Comparing antibody variants against a RelE/StbE family toxin

The target was a bacterial RelE/StbE family addiction module toxin: MRKVIYSKLAAKFLKKQDKKTQLRIIQAISQIPKGDIKILHGQEPYKRLRVGNYRVIYTVDELIIHIVKIGNRGDVYKQ

The starting antibody Fv, numbered sequentially along each chain, was: VH: QVQLVQSGAEVKKPGASVKVSCKAFGYNSDVNYIHWVRQAPGQGLEWVGWIPMANPDTNYAQKFQGRVTMTRDTSISTAYMELSRLRSDDTAVYYCARNRWGTRYLDIWGQGTMVTVSS VL: DIQMTQSPSSVSASVGDRVTIACRASESISNKLNWYQQRPGKAPQLLIYAASSLHSGVPSRFSGSGSGTDFTLTINSLQPEDFATYYCQQVNYRSNTFGGGTKLEIK

Structure prediction before any mutation:
């Protein structure tokens, strides 16, 4: 099982969601590189995982999945 | 300007501890690792370890296990390295360096902190 | 741990020369090797990452090559400011290891 590290921003967003949504997002993250994933051109090495109406911006090395940001679609791409 | 600024020089006696700070400016320090690298006078670079700024899940070089503790305070974008039970061969310049998430290189280095251990 | 061996330990060369510095890993590290330059009294600076990728702002006279266990840093047309010590760094595992360094002296 690969280790997952959340940014402060990602952790804060996740904590605001109900438990059902938290578990849904966490489960989808655990299945990376499986899922609805696309490369964010211009923001390399970042990728985007889609989970329903949520978007997870992440990057990965062999050992660690780094969760950079989590948000609703549209909002996640805002600075 | 993106930079790392370290605390000032330290002089310590054998058996003491030292704690060096490394403050980040000009970027989001939350999404990176801070590495610590030391260099004894006239010698090469020696990796001490790293700490992710997002959580305290550290990784230390085997040589330093049990003597080094790396911590961070995200509220002030600062990483710390504490080295205990100092001995004369710990005399070195200690650098902090940034490793952005998704990369495996040290792109920004602090200015270095001279730690001198003498009786 | 992975051992990194740099050679030569020092080299003396003239402005305009082509200089090659070698780094060898004790086991395969794929392309997970970086090169750093350290001028006297200064912190190291990144030159090359992933064996051959030139860091932003680094002059094109620097190049890196190799994969697996054997890696090379090449400086084409040596300049006076290239007087420095050069270090390789392996990053294949959670631990990191620097080579012993190569001091480049300008004749």
């Amino acid at each position: 099982m690969r280790k997952v590290i959340y940014s402060k921003l990602a952790a804060k967003f996740l904590k605001k969601q109900d438990k059902k949504t938290q578990l849904r997002i966490i489960q989808a993250i655990s299945q990376i590189p499986k899922g609805d994933i696309k490369i964010l051109h211009g923001q390399e090495p970042y990728k985007r995982l889609r989970v329903g109406n949520y978007r997870v911006i992440y990057t990965v090395d062999e050992l660690i999945i780094h969760i950079v940001k989590i948000g609703n679609r549209g909002d996640v791409y805002k600075q | 300007q993106v930079q790392l600024v370290q605390s000032g020089a330290e002089v310590k006696k054998p058996g003491a501890s030292v704690k060096v700070s490394c403050k980040a400016f000009g970027y989001n320090s939350d999404v990176n690792y801070i590495h610590w690298v030391r260099q004894a006078p006239g010698q090469g670079l020696e990796w001490v370890g790293w700490i992710p700024m997002a959580n305290p899940d550290t990784n230390y070089a085997q040589k330093f296990q049990g003597r080094v503790t790396m911590t961070r305070d995200t509220s002030i974008s600062t990483a710390y390295m504490e080295l205990s039970r100092l001995r004369s061969d710990d005399t070195a310049v200690y650098y902090c360096a940034r490793n952005r998430w998704g990369t495996r290189y040290l792109d920004i280095w602090g200015q270095g902190t001279m730690v001198t251990v003498s009786s | 741990d992975i051992q990194m061996t740099q050679s030569p330990s020092s080299v003396s060369a003239s402005v305009g020369d082509r200089v090659t510095i070698a780094c060898r890993a004790s086991e395969s590290i794929s392309n997970k090797l970086n090169w750093y330059q350290q001028r006297p009294g200064k912190a190291p600076q990144l030159l090359i990452y992933a064996a051959s990728s030139l860091h932003s702002g680094v002059p094109s006279r620097f190049s890196g090559s190799g994969s697996g266990t054997d890696f090379t840093l090449t400086i084409n047309s040596l300049q006076p400011e290239d007087f420095a010590t050069y270090y390789c760094q392996q990053v294949n595992y959670r631990s990191n290891t620097f080579g012993g360094g190569t001091k480049l002296e300008i004749k």

All structures and binding outcomes described here were computed, and none was measured.

The variant with heavy-chain D30Y and light-chain K32Y was predicted to be strongly affinity-reducing relative to the start. In CDR-H1, D30 had rested against target S7 and K8 and hydrogen-bonded to the K8 backbone, while K32 in CDR-L1 had formed a salt bridge with target E62. Tyrosine removed both charges, but the variant could not be placed reliably, so the cause was uncertain. The start remained the incumbent, the best design so far.

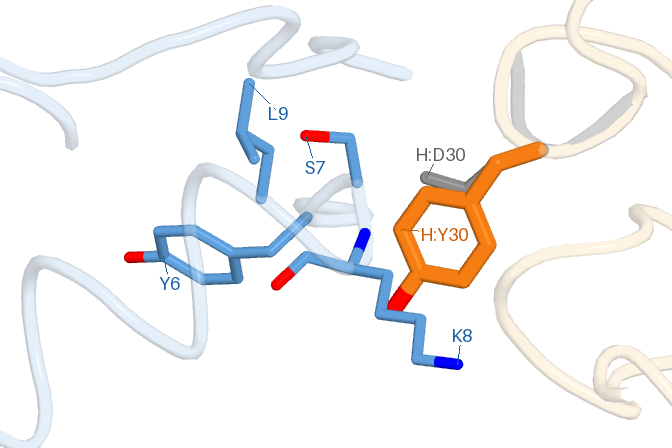
Heavy-chain D30Y overlaid on the earlier pose near target Y6, S7, K8 and L9, with the old side chain gray, the new one orange and target residues blue. The close-ups each come from a single predicted structure, whose polar contacts are dashed; the description keeps to bonds found in a majority of the models.

Binding was examined for heavy-chain Y33R with D57N, and the prediction was a large loss relative to the incumbent. Y33 in CDR-H1 had packed against and hydrogen-bonded to target H66, and D57 in CDR-H2 had formed a salt bridge with target K3. No dependable pose emerged. Losing either the ring or the negative charge could have been responsible.

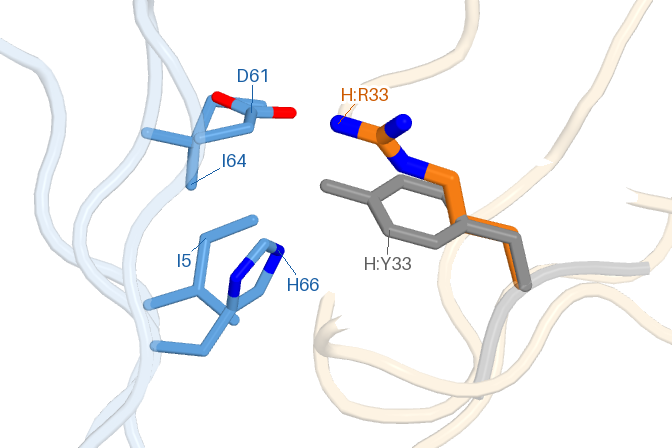
Heavy-chain Y33R overlaid on the earlier pose near target I5, D61, I64 and H66.

Modelling placed heavy-chain D30S with W50L far below the incumbent. Serine shortened and neutralized the side chain beside target S7 and K8, while leucine replaced a CDR-H2 tryptophan that only grazed target I64. The binding geometry was unresolved, and the two effects could not be separated.

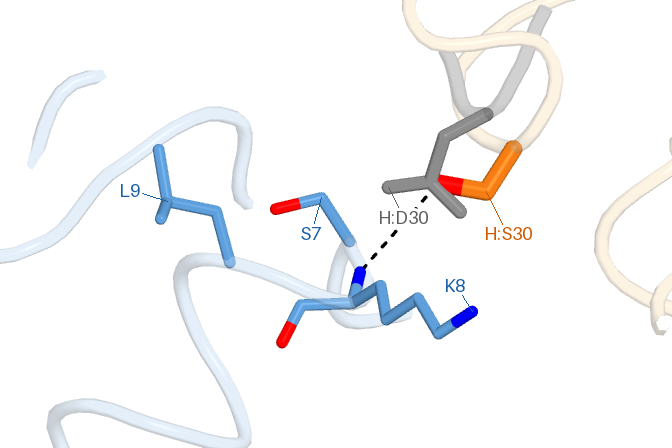
Heavy-chain D30S beside target S7, K8 and L9.

The binder was changed by heavy-chain P52I and T103F, and predicted binding improved. In CDR-H2, isoleucine kept proline's contact with target I5. In CDR-H3, threonine had made no lasting contact, whereas phenylalanine reached target P45. Heavy-chain T74 also gained a hydrogen bond to target K8. Aromatic rings pack well against proline, which offered a plausible explanation, although neither substitution was tested alone. Both were carried forward.

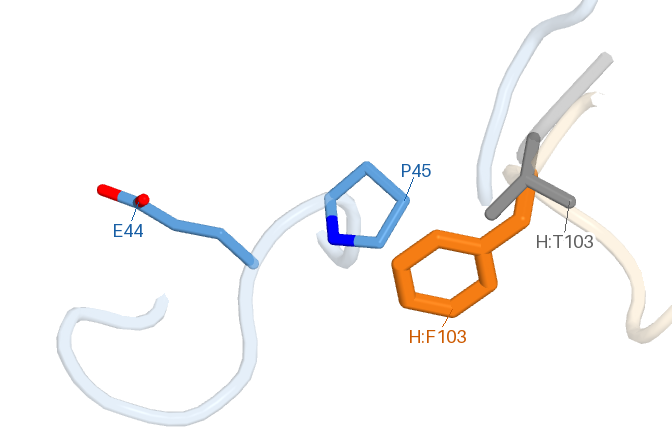
Heavy-chain T103F beside target E44 and P45.

Relative to the new incumbent, light-chain Y93L left the predicted association about the same. This CDR-L3 tyrosine had lain against target I64, and leucine touched both I64 and E62. Heavy-chain N55 gained contact with target I5, while heavy-chain W101 lost contact with target Y6. These changes may have offset each other, and the substitution was not kept.

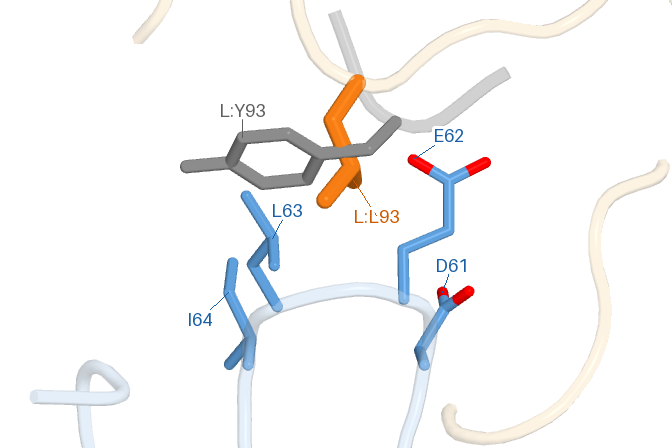
Light-chain Y93L beside target D61, E62, L63 and I64.

Heavy-chain Y33S with light-chain Y93D was computed to be sharply affinity-reducing. The tyrosines had packed against target H66 and I64, respectively, and no trustworthy pose was found without them. Serine may have been too small to cover the histidine, and aspartate was probably a poor neighbor for the nonpolar isoleucine.

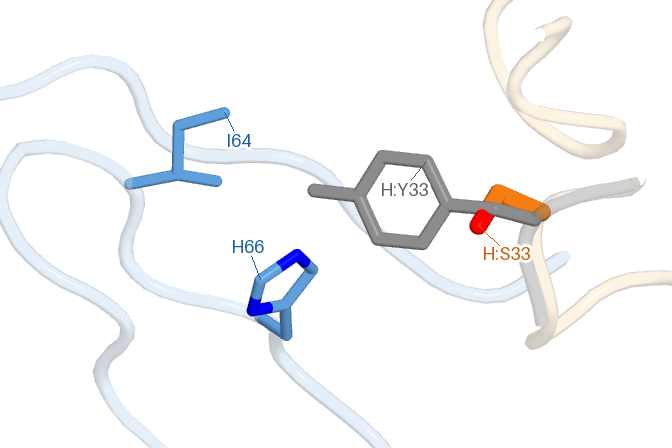
Heavy-chain Y33S overlaid on the earlier pose near target I64 and H66.

For heavy-chain I52F with F103R, the predicted result was a large loss of binding relative to the incumbent. Phenylalanine added bulk where I52 had met target I5, and arginine put a charge where F103 had met target P45. Crowding or lost ring packing could have explained this, but the variant's placement was too uncertain to tell.

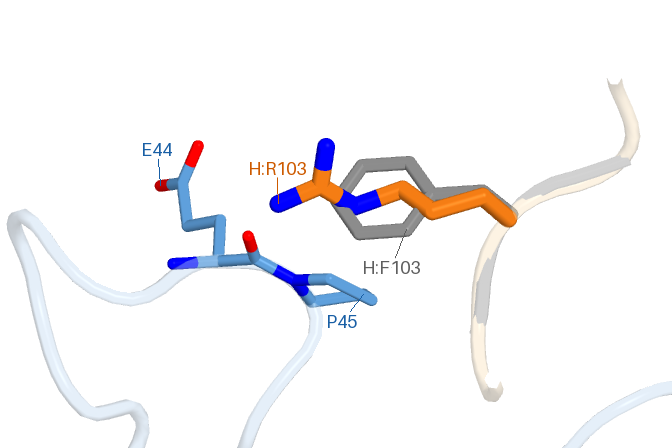
Heavy-chain F103R overlaid on the earlier pose near target E44 and P45.

The calculation placed heavy-chain Y33S alone far below the incumbent. No reliable complex was obtained, so this substitution was damaging even without light-chain Y93D. Serine retained a hydroxyl group, but apparently lacked the reach and flat surface that had let tyrosine both hydrogen-bond to target H66 and lie against it.

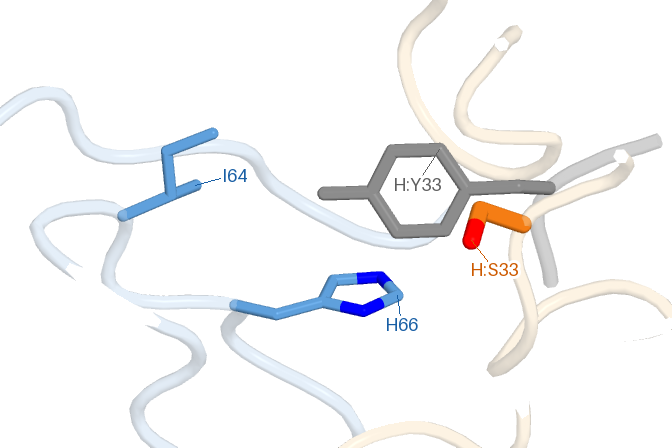
Heavy-chain Y33S beside target I64 and H66.

Heavy-chain G102H was introduced, and a large impairment of predicted binding followed. This CDR-H3 glycine had only brushed target P45 and T59, whereas histidine packed against P45 and hydrogen-bonded to the target V60 backbone. Elsewhere, heavy-chain Y33 gained a hydrogen bond to target D61, heavy-chain N55 met target I5, and light-chain Y93 met target L63. Heavy-chain T74 and W101 lost their contacts with target K8 and Y6, respectively. The contacts did not explain so large a drop, and new interactions were no guarantee of a better prediction.

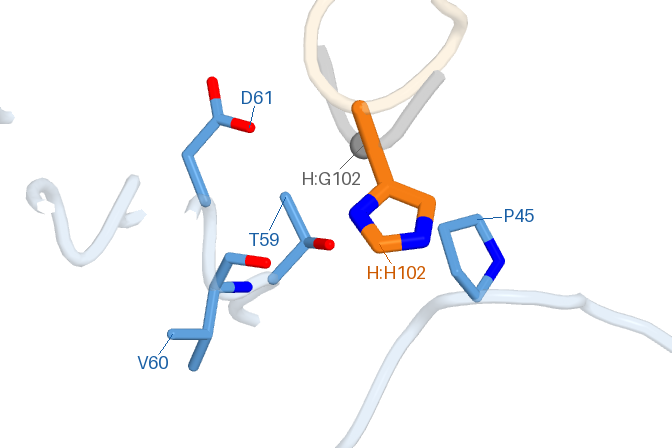
Heavy-chain G102H beside target P45, T59, V60 and D61.

Relative to the incumbent, heavy-chain D30G greatly weakened the predicted association. Glycine removed the side chain of the residue that had engaged target S7 and K8, and the variant had no well-defined pose. Lost contacts or a more flexible CDR-H1 could have been the cause. A need for aspartate here also fitted the earlier variants containing D30Y and D30S.

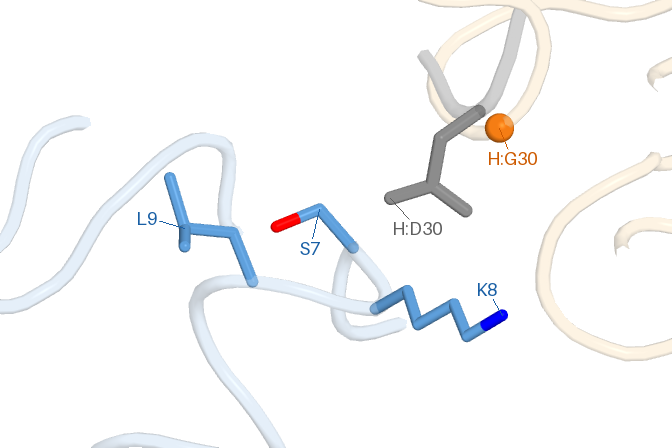
Heavy-chain D30G overlaid on the earlier pose near target S7, K8 and L9.

Heavy-chain V31L with G102R was predicted to be strongly affinity-reducing. V31 in CDR-H1 had made only glancing contact with target S7 and V68, as had G102 with target P45 and T59. Both substitutions added bulk, and without a credible pose this variant alone could not show which was poorly tolerated.

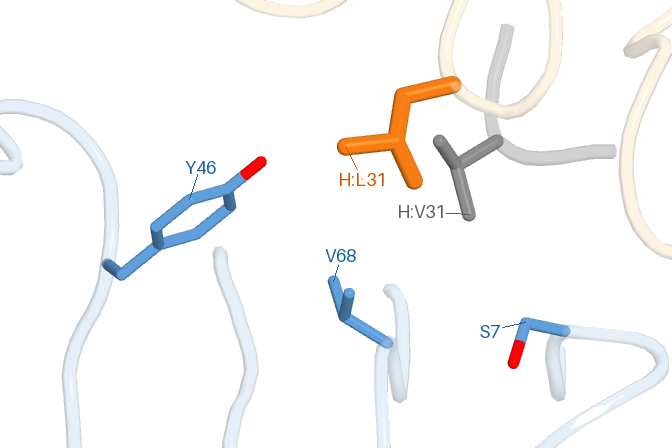
Heavy-chain V31L beside target S7, Y46 and V68.

Binding was modelled for heavy-chain G102Y with light-chain K32N, and the result was a large loss against the incumbent. Tyrosine introduced a ring where glycine had sat near target P45 and T59, and asparagine could not reproduce lysine's salt bridge with target E62. The pose was uncertain and either change could have mattered, but every large residue tried at heavy-chain position 102 had accompanied a steep decline.

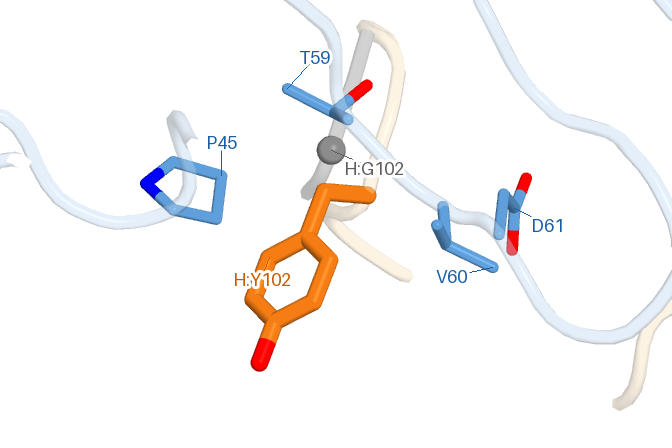
Heavy-chain G102Y beside target P45, T59, V60 and D61.

The prediction placed heavy-chain V31L alone above the incumbent. Where valine had scarcely reached target S7 and V68, leucine packed against V68, although heavy-chain W101 lost contact with target Y6. The longer nonpolar side chain probably closed a small gap. V31L was carried forward, and its result pointed to G102R as the likely liability in the earlier pairing.

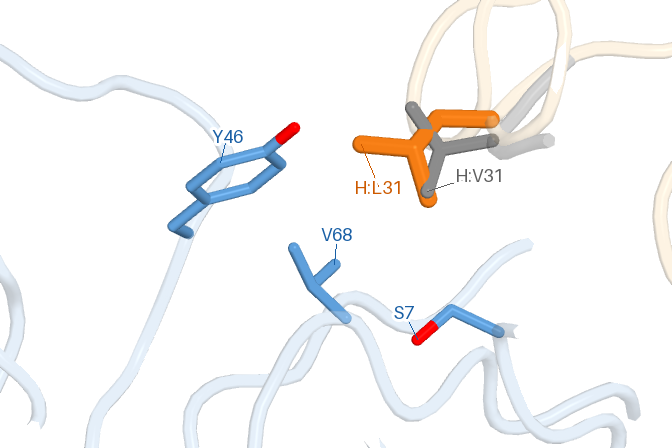
Heavy-chain V31L beside target S7, Y46 and V68.

The binder was changed by heavy-chain Y33H and F103M, and predicted binding was severely impaired. Histidine offered a shorter reach than tyrosine toward target H66, and methionine replaced the ring against target P45 with a flexible chain. No convincing pose was found. The outcome was consistent with a need for tyrosine at heavy-chain position 33, leaving methionine's own effect unknown.

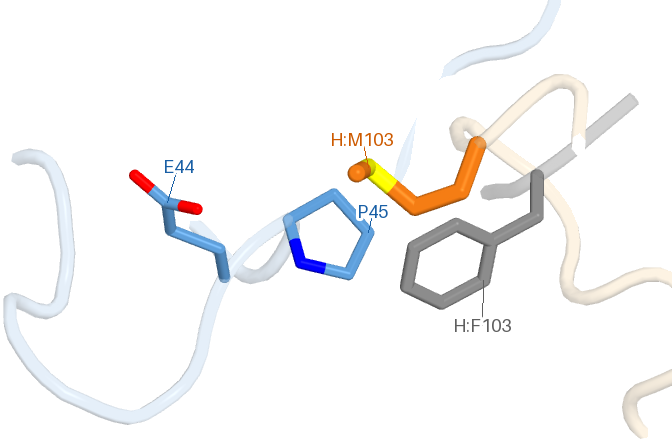
Heavy-chain F103M beside target E44 and P45.

Relative to the incumbent, heavy-chain N55S with light-chain Y93L strengthened the predicted association. In CDR-H2, serine settled against target I5, which asparagine had only skimmed. Leucine exchanged tyrosine's contact with target I64 for packing along D61, E62 and L63, and its backbone hydrogen-bonded to E62. In the heavy chain, L31 reached target S7, W50 reached target L63 and Y33 hydrogen-bonded to target D61, while D30 stopped packing against target K8 and T74 lost its hold on that residue. Since Y93L had been neutral earlier, the gain may have come from N55S, from the pairing, or from leucine acting differently once V31L was present. Both substitutions were carried forward.

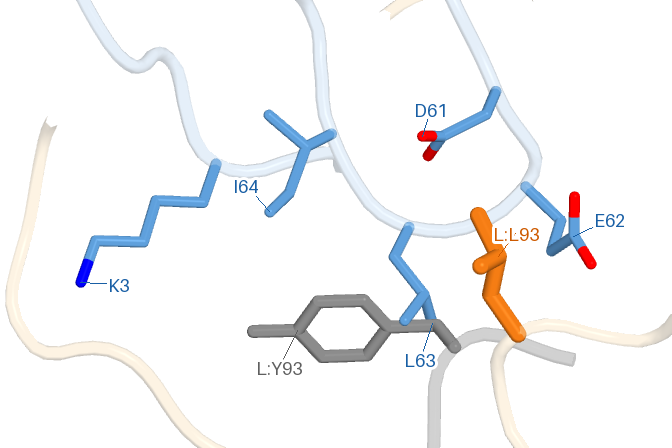
Light-chain Y93L beside target K3, D61, E62, L63 and I64.

Heavy-chain F103V with light-chain L93I was computed to be affinity-reducing. Valine still touched target P45. Isoleucine kept contact with target E62 and L63, but lost the packing against D61 and the hydrogen bond to E62. Light-chain R94 also lost its hydrogen bond to the target E62 backbone, and heavy-chain D57 no longer packed against target K3, although heavy-chain R104 gained a salt bridge with target D61. Valine's smaller surface or isoleucine's branching near the backbone may have loosened the fit. The incumbent was retained.

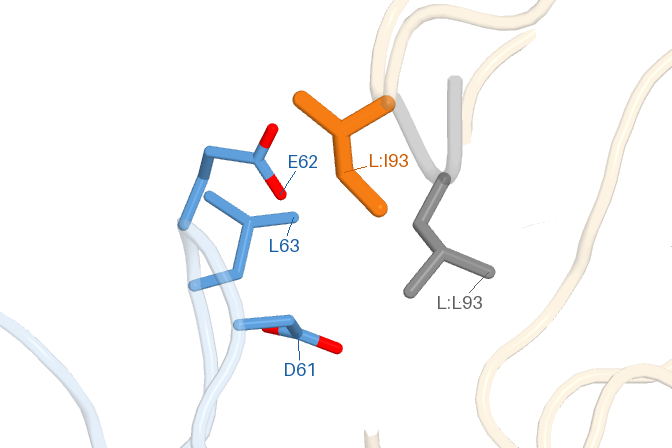
Light-chain L93I beside target D61, E62 and L63.

The best design overall carried heavy-chain V31L, P52I, N55S and T103F with light-chain Y93L. It was predicted to bind far better than the start, and its interface was modelled with moderate confidence.

Its sequence was: VH: QVQLVQSGAEVKKPGASVKVSCKAFGYNSDLNYIHWVRQAPGQGLEWVGWIIMASPDTNYAQKFQGRVTMTRDTSISTAYMELSRLRSDDTAVYYCARNRWGFRYLDIWGQGTMVTVSS VL: DIQMTQSPSSVSASVGDRVTIACRASESISNKLNWYQQRPGKAPQLLIYAASSLHSGVPSRFSGSGSGTDFTLTINSLQPEDFATYYCQQVNLRSNTFGGGTKLEIK

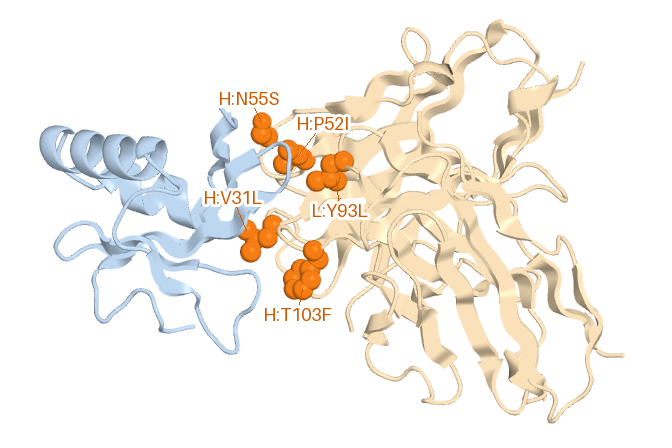
The whole final complex, with the target pale blue, the binder pale orange and side chains that differ from the start as orange spheres.

The predictions favored a binder that covered the target's strand residues I5, I64, H66 and V68 with aromatic and nonpolar side chains, supplied by heavy-chain W101, Y33, I52 and L31. Single substitutions supported tyrosine at heavy-chain position 33, leucine at 31, and aspartate at 30 for its hydrogen bond to the target K8 backbone. Support for heavy-chain I52 and the small S55 near target I5, heavy-chain F103 against target P45, and light-chain L93 along target D61 to L63 came only from paired changes. Complementary charges completed the modelled interface, with heavy-chain D57 facing target K3 and heavy-chain R104 facing target E62.

The predictions disfavored replacing heavy-chain D30 or Y33, and putting a large side chain in place of heavy-chain G102. They favored keeping those residues while extending nonpolar contact toward target V68 and, less certainly, target P45.